What a small helical binder needs against an ABM domain-containing protein

The target was an ABM domain-containing protein from Bacteroidota, possibly a single domain of a longer chain.

Target sequence: MSFLSTIRLHASVSIKPENWDKFQQMVSKVKNIVASEEPGNVLTHETYYHENSFDCLIVEAYANENAFLEHLKKIQPLMNQYTINWNVNRMELCGLLSAETVSILKESVKEGEFIFYDKIF

Starting binder, the first reference: MTEKELQAIFNQGNYEASQAETLEEKIEIFKKYIQILKDIGEENPFIRKLLFFLKILKVMVKKEM

Computed backbone of the complex, before any changes:
Amino acid sequence: MSFLSTIRLHASVSIKPENWDKFQQMVSKVKNIVASEEPGNVLTHETYYHENSFDCLIVEAYANENAFLEHLKKIQPLMNQYTINWNVNRMELCGLLSAETVSILKESVKEGEFIFYDKIF
Amino acid sequence: MTEKELQAIFNQGNYEASQAETLEEKIEIFKKYIQILKDIGEENPFIRKLLFFLKILKVMVKKEM
Repeated sequence: MSFLSTIRLHASVSIKPENWDKFQQMVSKVKNIVASEEPGNVLTHETYYHENSFDCLIVEAYANENAFLEHLKKIQPLMNQYTINWNVNRMELCGLLSAETVSILKESVKEGEFIFYDKIF
Repeated sequence: MTEKELQAIFNQGNYEASQAETLEEKIEIFKKYIQILKDIGEENPFIRKLLFFLKILKVMVKKEM
């Protein structure tokens, strides 16, 4: 049952070198927010970087759509603290999500690729 | 109005929304600040940011019903 509800998000982003320190601060603060969320809601929230390039892969997984939406609500104040410009090169959103949520995430990706993978079965 | 002043309005809206107790209160706060920013200028990127969270909150309210 729970794996049928799991929401996954992968984002490939490019960070300008002048924003790298602020980006790392933001990543650290997001980890603190995740630690405060309801246990079991956020299954994965990790940020990886590619050697010598400031290209990052953000890997997220949530128990269900409600868990994903709660996470977005909790990070909302943090967006006020960080005016980091980064390019979302590609966003992959996977799982059982309402069409409205998919549309909202698609609109958030201005110039990059957005791909939604619906659940088989 | 300058980008600094627009940023200040945006920051105030986010702060007020973060202090609100209910989803409905947060929604009304975002609507208020979106309208304020719209009244100032058409090419305001902060409107897009507030709309993102407004839409998320509206989805959450629908799921509670």

Nothing here was measured at the bench: the structures are computed models, and every effect on binding is a prediction.

Step 1 was the substitution F30S, in helix 2 of the binder. The predicted verdict was destabilizing for binding, by a plain margin, so the starting design stayed the reference. Phe30 had lain against the target's Gln76, and Ser30 made no lasting contact with the target at all. Elsewhere, binder Arg48 lost a hydrogen bond to the backbone of target Glu107, and binder Phe53 lost its contact with target Met79. The likely reason is size: serine is too small and too polar to replace the broad apolar surface of phenylalanine.

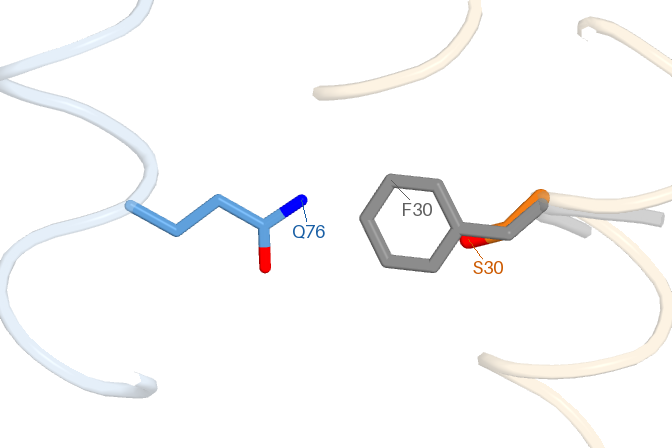
The F30S substitution in close-up, with the old side chain in gray, the new one in orange and target Gln76 in blue. Only one of the repeated predictions is pictured each time, with dashes for its possible hydrogen bonds; the text follows the consensus of the predictions, so the two can differ.

Step 2 was F10L, in helix 1. This substitution was expected to raise affinity for the target, and it was carried forward into the reference. Phe10 had rested on target Asn80, while Leu10 only grazed Asn80 and Thr83. The gains appeared at its neighbors. Binder Gln7 now formed a hydrogen bond to the backbone of Asn80 and touched Gln81, and binder Asn14 added one to the backbone of Pro77. Perhaps the smaller leucine left more room for these polar neighbors to reach the target.

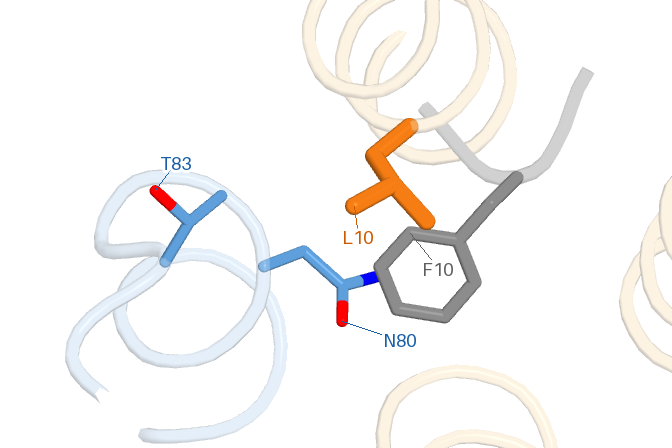
The F10L substitution in close-up, with target Asn80 and Thr83.

Step 3 was S18N, also in helix 1. Assuming the binder acquired it, the complex was predicted to be about as stable as before, and the reference did not change. Ser18 had made no lasting contact with the target, and Asn18 managed only a marginal one with Pro77. Both side chains are small and polar, and so slight a contact probably had little to offer.

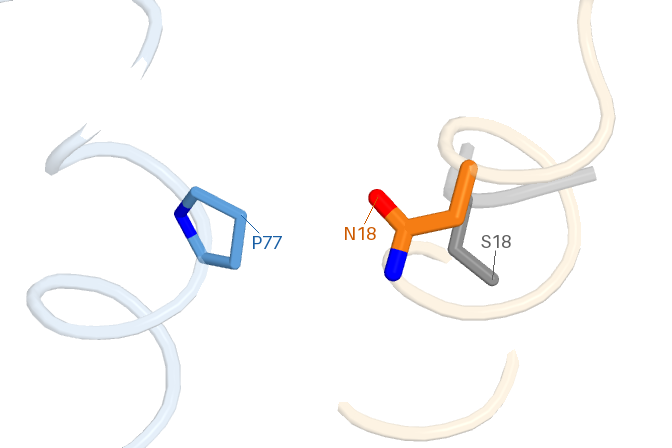
The S18N substitution in close-up, with target Pro77.

Step 4 was K62L, in helix 3. For this variant, predicted target affinity against the reference came out similar, and it was not carried forward. Lys62 had formed a salt bridge with target Glu100, and Leu62 found no stable partner. The model also lost both Gln7 contacts and the hydrogen bond from Asn14 to target Gln76. That looks like a lot to lose for no change. One possible reading is that the salt bridge was worth little overall, since charged groups must give up water to pair.

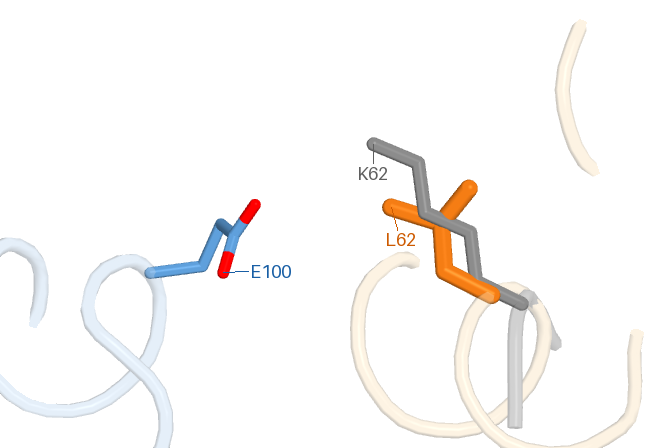
The K62L substitution in close-up, with target Glu100.

Step 5 was L57Y, in the middle of helix 3. The predicted verdict was stabilizing for binding, and Tyr57 entered the reference. Leu57 had touched only target Lys73. Tyr57 kept that contact, reached Gln76 as well, and formed a hydrogen bond with it. Leu10 now sat more firmly on Asn80 and binder Leu23 met Lys73, although Gln7 lost its contact with Gln81. Tyrosine probably suited this spot because it offers both a large ring and a hydroxyl group to a neighborhood of long polar side chains.

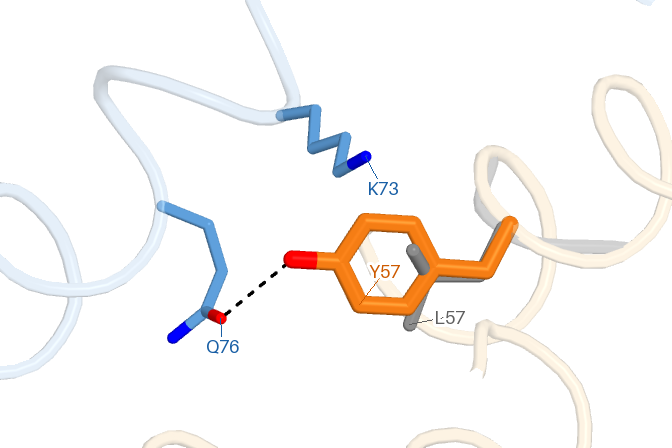
The L57Y substitution in close-up, with target Lys73 and Gln76.

Step 6 was P45Q, near the start of helix 3. It was expected to leave affinity for the target about intact, so proline stayed in the reference. Pro45 had no lasting contact, whereas Gln45 formed a hydrogen bond with target Asn85. In the same model, binder Arg48 came close to target Lys110, and two positive charges repel. That may have offset the new bond, though the contacts do not settle it.

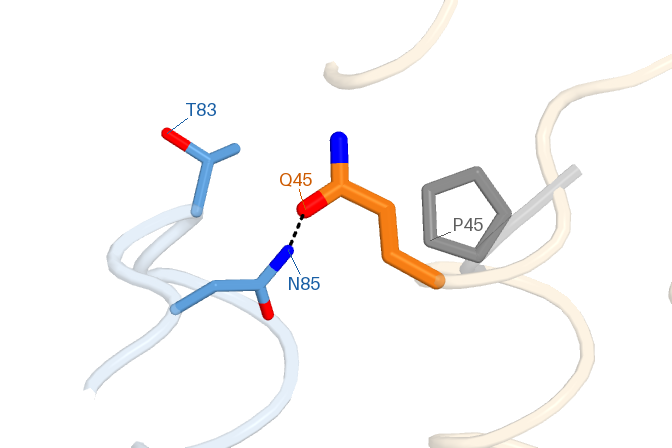
The P45Q substitution in close-up, with target Thr83 and Asn85.

Step 7 was K49R, in helix 3. Assuming the binder acquired this substitution alone, the complex was predicted to be about as stable as before, and lysine stayed in the reference. The side chain of Lys49 had bonded to the backbone of target Met79 and Tyr82. Arg49 kept both bonds, added the backbone of Ile84 and the side chain of Asn85, and lay against Met79. At the same time Gln7 lost its hydrogen bonds to Thr83 and the Asn80 backbone, and Leu10 left Asn80. The gains at the loop may simply have been balanced by the losses at helix 1.

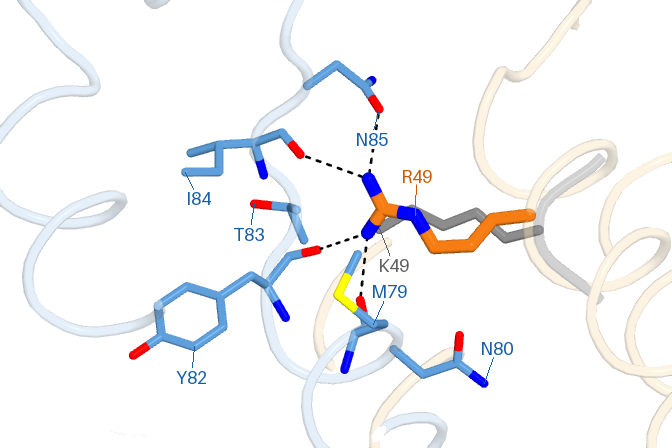
The K49R substitution in close-up, with target Met79, Asn80, Tyr82, Thr83, Ile84 and Asn85.

Step 8 was M60H, toward the end of helix 3. For this variant, predicted target affinity against the reference was lower, and methionine was kept. Met60 had covered target Leu69, Glu70 and Lys73. His60 touched all three and even gained a hydrogen bond to the backbone of Leu69. Around it, however, Leu23 lost Lys73, binder Ile56 lost Leu69, and binder Lys63 lost its salt bridge with Glu65. A stiff ring may fit this surface less well than methionine's flexible chain.

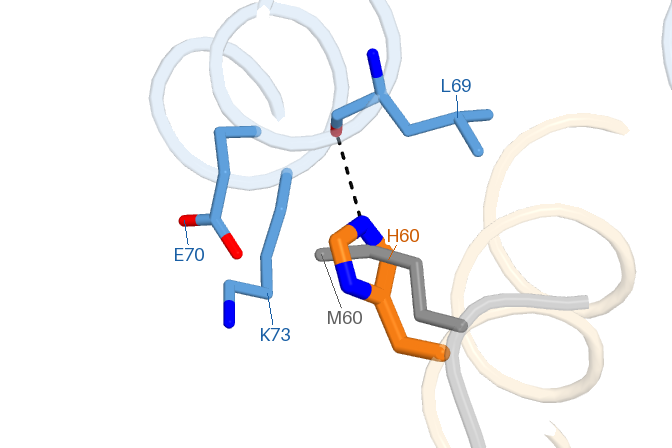
The M60H substitution in close-up, with target Leu69, Glu70 and Lys73.

Step 9 was M60F, at the same position. The predicted verdict was strongly destabilizing for binding, and Met60 again stayed. Phe60 still met Leu69 and Glu70 but lost Lys73, and the contacts of Gln7 and Leu10 with Asn80 and Thr83 were disturbed as well. Phenylalanine is apolar, so polarity alone cannot explain the poor showing of both replacements. What histidine and phenylalanine share is a rigid ring, which remains the simplest guess.

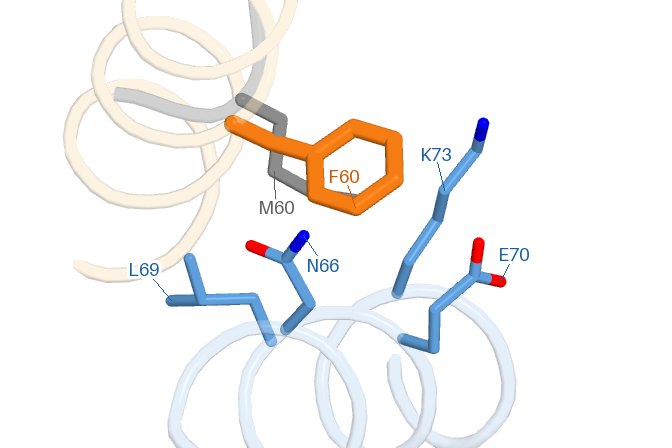
The M60F substitution in close-up, with target Asn66, Leu69, Glu70 and Lys73.

Step 10 joined three substitutions, Q7E + K49R + F53W, one in helix 1 and two in helix 3. Together they were expected to lower affinity for the target, and none was carried forward. Glu7 kept its contacts with Thr83 but lost the hydrogen bond to the Asn80 backbone. Arg49 bonded to the backbone of Asn80 and Tyr82. Trp53 touched more of the target than Phe53 had, adding Leu72, Ile75 and a hydrogen bond to Asn80. Since K49R alone had been predicted neutral, the loss probably involved Q7E, F53W or the combination, but nothing here separates them.

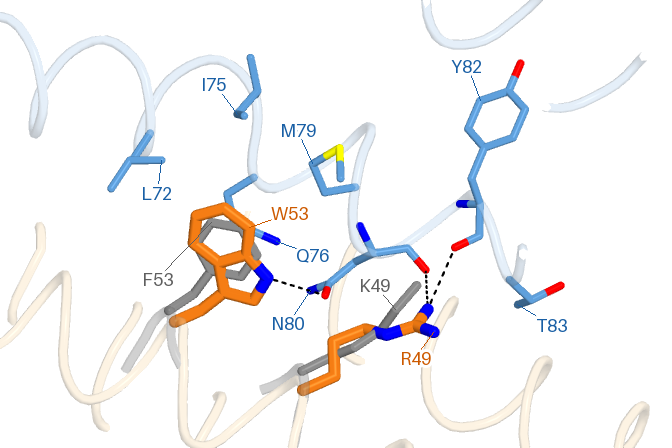
The K49R and F53W substitutions in close-up, with target Leu72, Ile75, Gln76, Met79, Asn80, Tyr82 and Thr83.

Step 11 was F53Y, in helix 3. Assuming the binder acquired it, the complex was predicted to be about as stable as before, and phenylalanine stayed. Phe53 had covered target Gln76 and Met79, and Tyr53 covered both and added Leu72. Nearby, Lys49 gave up its bond to the Tyr82 backbone and touched Thr83 instead. The two residues share the same aromatic ring, which probably explains why the exchange was tolerated.

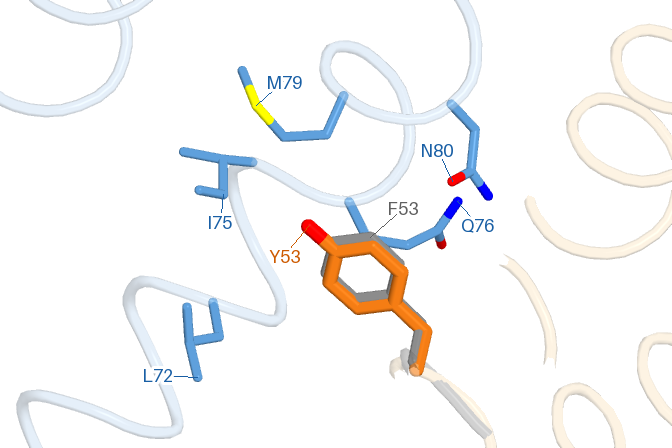
The F53Y substitution in close-up, with target Leu72, Ile75, Gln76, Met79 and Asn80.

Step 12 was K63L, near the end of helix 3. For this variant, predicted target affinity against the reference was similar, and lysine was kept. Lys63 had paired with target Glu65 and rested on Leu69. Leu63 made only faint contact with Glu65, Asn66 and Leu69. Meanwhile, the binder's final residue, Met65, settled onto Asn66, Leu69 and Glu70. Those new contacts may have made up for the lost charge pair, or the pair may have mattered little to begin with.

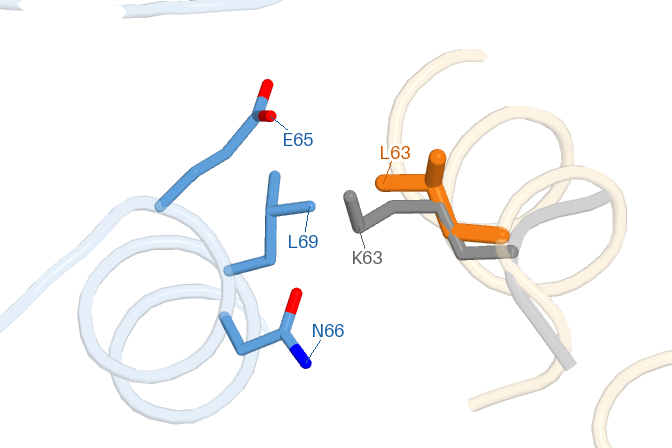
The K63L substitution in close-up, with target Glu65, Asn66 and Leu69.

Step 13 joined F52Q + F53L + K55R, all in helix 3. The predicted verdict was strongly destabilizing for binding, and the reference kept all three original residues. There, Phe52 covered target Ile104, Leu105 and Ser108, Phe53 covered Gln76 and Met79, and Lys55 touched Ile104 and paired with Glu107. The variant's placement on the target was too uncertain for its new contacts to be read. Removing two aromatic rings at once is a plausible cause, but the three substitutions cannot be told apart.

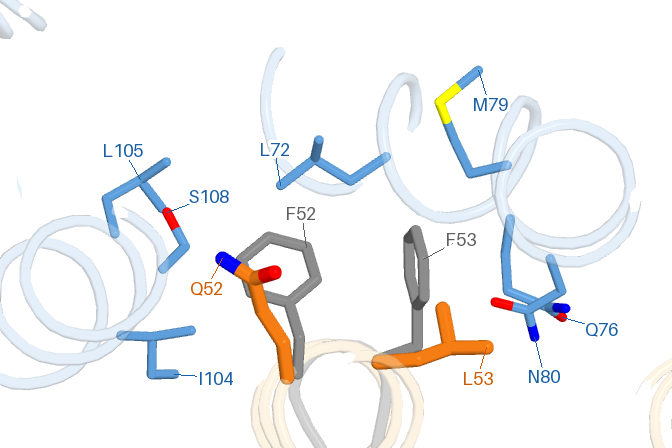
The F52Q and F53L substitutions in close-up, with the variant laid onto the earlier design's pose and target Leu72, Gln76, Met79, Asn80, Ile104, Leu105 and Ser108 shown.

Step 14 was L23W, in helix 2. It was expected to lower affinity for the target by a large margin, so leucine stayed. Leu23 had rested on target Lys73, and Trp23, though much larger, only brushed it. Other contacts shifted in both directions, with binder Glu3 gaining a hydrogen bond to Thr83 as Gln7 lost one. Tryptophan may simply have been too bulky here, but the contacts alone do not account for so large a drop.

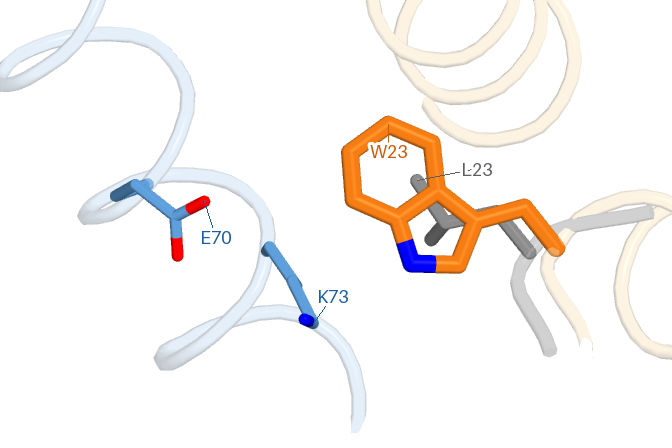
The L23W substitution in close-up, with target Glu70 and Lys73.

Step 15 was N14Y, in helix 1. Assuming the binder acquired it, the complex was predicted to be far less stable, and asparagine was kept. Asn14 had been a busy residue, bonding to the side chains of target Gln76 and Asn80 and to the backbone of Pro77. Tyr14 kept only a fleeting contact with Gln76. Leu23, binder Phe46 and Lys49 each lost a contact too. Tyrosine is much larger than asparagine and lacks its amide group, so it probably could not take over that set of hydrogen bonds.

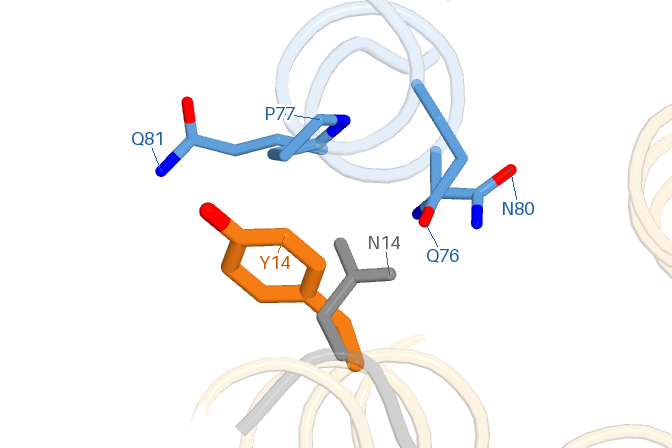
The N14Y substitution in close-up, with target Gln76, Pro77, Asn80 and Gln81.

Step 16 was K63S, a return to the end of helix 3. For this variant, predicted target affinity against the reference was again similar, and lysine stayed. The salt bridge with Glu65 and the contact with Leu69 both disappeared, and Ser63 put nothing lasting in their place. Because the prediction hardly moved, the charge pair at this position seems to contribute little overall.

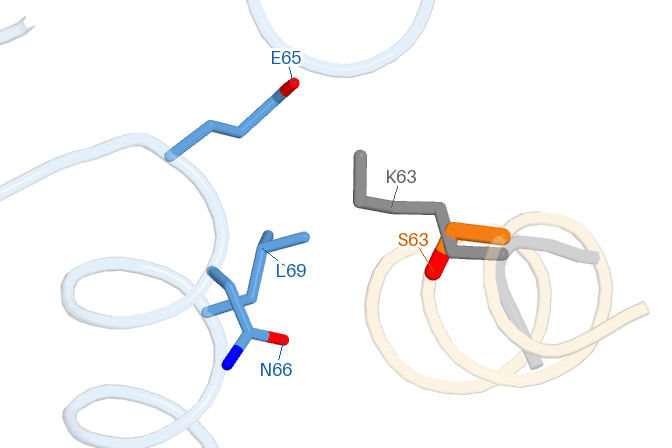
The K63S substitution in close-up, with target Glu65, Asn66 and Leu69.

Step 17 was Y57V, at the position changed in step 5. The predicted verdict was destabilizing for binding, and tyrosine kept its place. Tyr57 had touched Lys73 and Gln76 and bonded to Gln76, and Val57 did neither. Gln7 and Leu10 also lost contacts with Asn80 and Thr83. Valine is short and has no polar group, so it probably could not reach what tyrosine had reached.

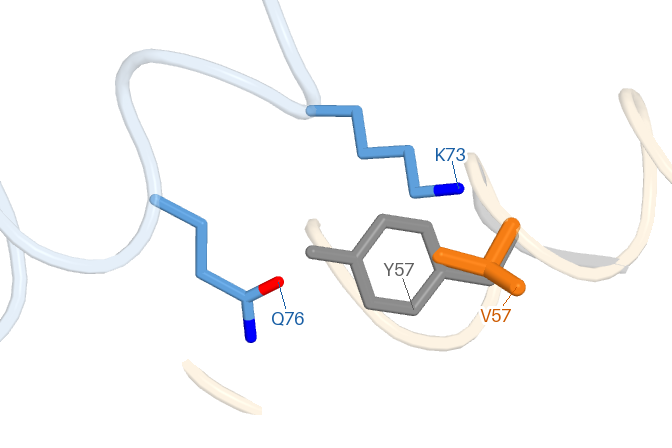
The Y57V substitution in close-up, with target Lys73 and Gln76.

Step 18 was K63R, in helix 3. It was expected to leave affinity for the target about intact, and the reference did not change. Arg63 kept the salt bridge with Glu65 and added a hydrogen bond to Asn66, while the contacts of Gln7 and Leu10 rearranged. Arginine carries the same positive charge as lysine, and at a position that had also accepted leucine and serine, a little extra bonding probably counted for little.

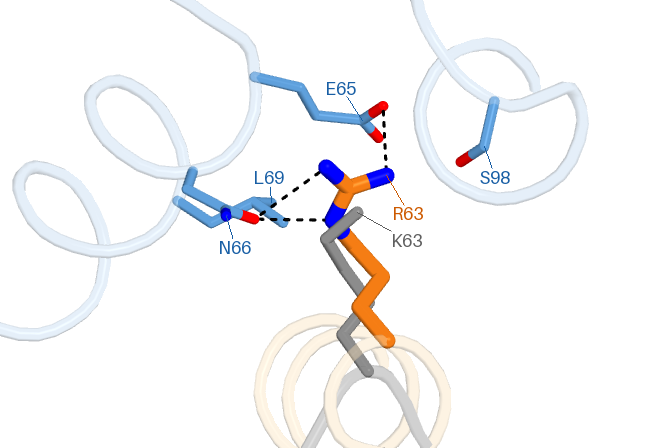
The K63R substitution in close-up, with target Glu65, Asn66, Leu69 and Ser98.

Step 19 joined E43D + K49R + E64Q, the first and third in loops and the second in helix 3. Assuming the binder acquired all three, the complex was predicted to be more stable, and all three entered the reference. Arg49 made the same contacts as in step 7: the backbone of Met79, Tyr82 and Ile84, plus Asn85. Neither position 43 nor position 64 touched the target before or after. K49R alone had been predicted neutral, so the gain cannot be credited to it, and the contacts do not explain what the other two added.

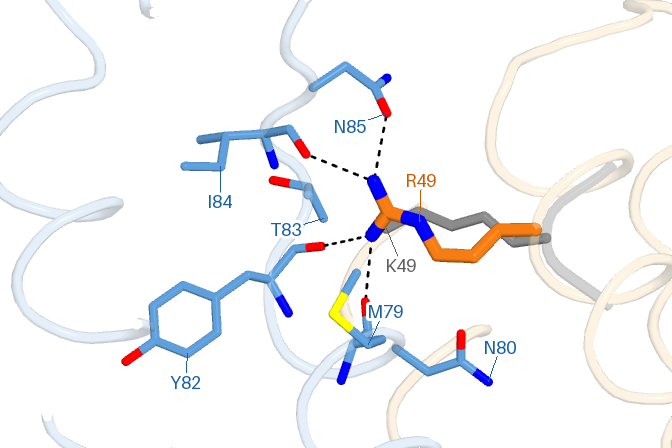
The K49R substitution in close-up, with target Met79, Asn80, Tyr82, Thr83, Ile84 and Asn85.

That design was the best of the series, predicted to bind far better than the starting one. It carried F10L, L57Y, E43D, K49R and E64Q.

Final binder: MTEKELQAILNQGNYEASQAETLEEKIEIFKKYIQILKDIGEDNPFIRRLLFFLKIYKVMVKKQM

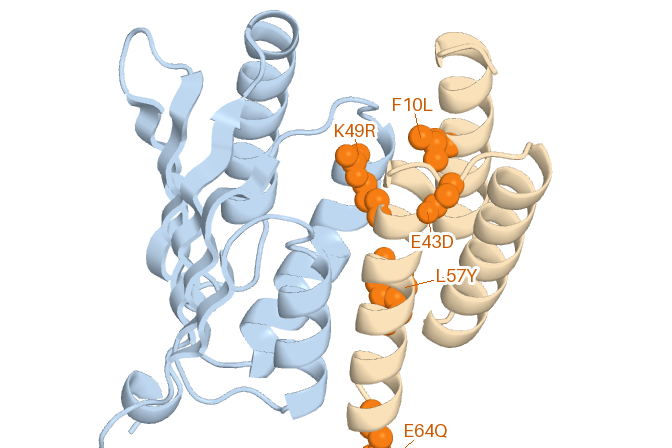
The whole final complex, with the target in pale blue, the binder in pale orange and the side chains that differ from the start as orange spheres.

So what did this target seem to want? The predictions favored a third helix with an apolar face. In the final model, Phe52, Phe53, Ile56 and Met60 covered target Leu69, Leu72, Met79, Ile104 and Leu105. At position 60 they favored methionine over either ring tried. At 53, phenylalanine and tyrosine looked interchangeable, while tryptophan and leucine appeared only in losing combinations and remain unresolved. Position 52 was changed only within such a combination, and Ile56 was never tested.

Around that face, the predictions favored side chains matched to the target's polar groups. Position 57 called for tyrosine, ahead of leucine and valine, to meet Lys73 and Gln76. Position 14 called for asparagine, and tyrosine there was costly. Position 30 favored phenylalanine over serine, position 10 leucine over phenylalanine, and position 23 leucine over tryptophan. Position 49 accepted lysine or arginine, both able to bond to the backbone of the target's loop.

Not every contact earned its keep. Lys62 and Lys63 could lose their salt bridges with little predicted change, and positions 18 and 45 were just as forgiving. The advice, then, is to protect the apolar face and Asn14, to avoid bulky rings at 14, 23 and 60, and not to judge a substitution by the number of contacts it adds.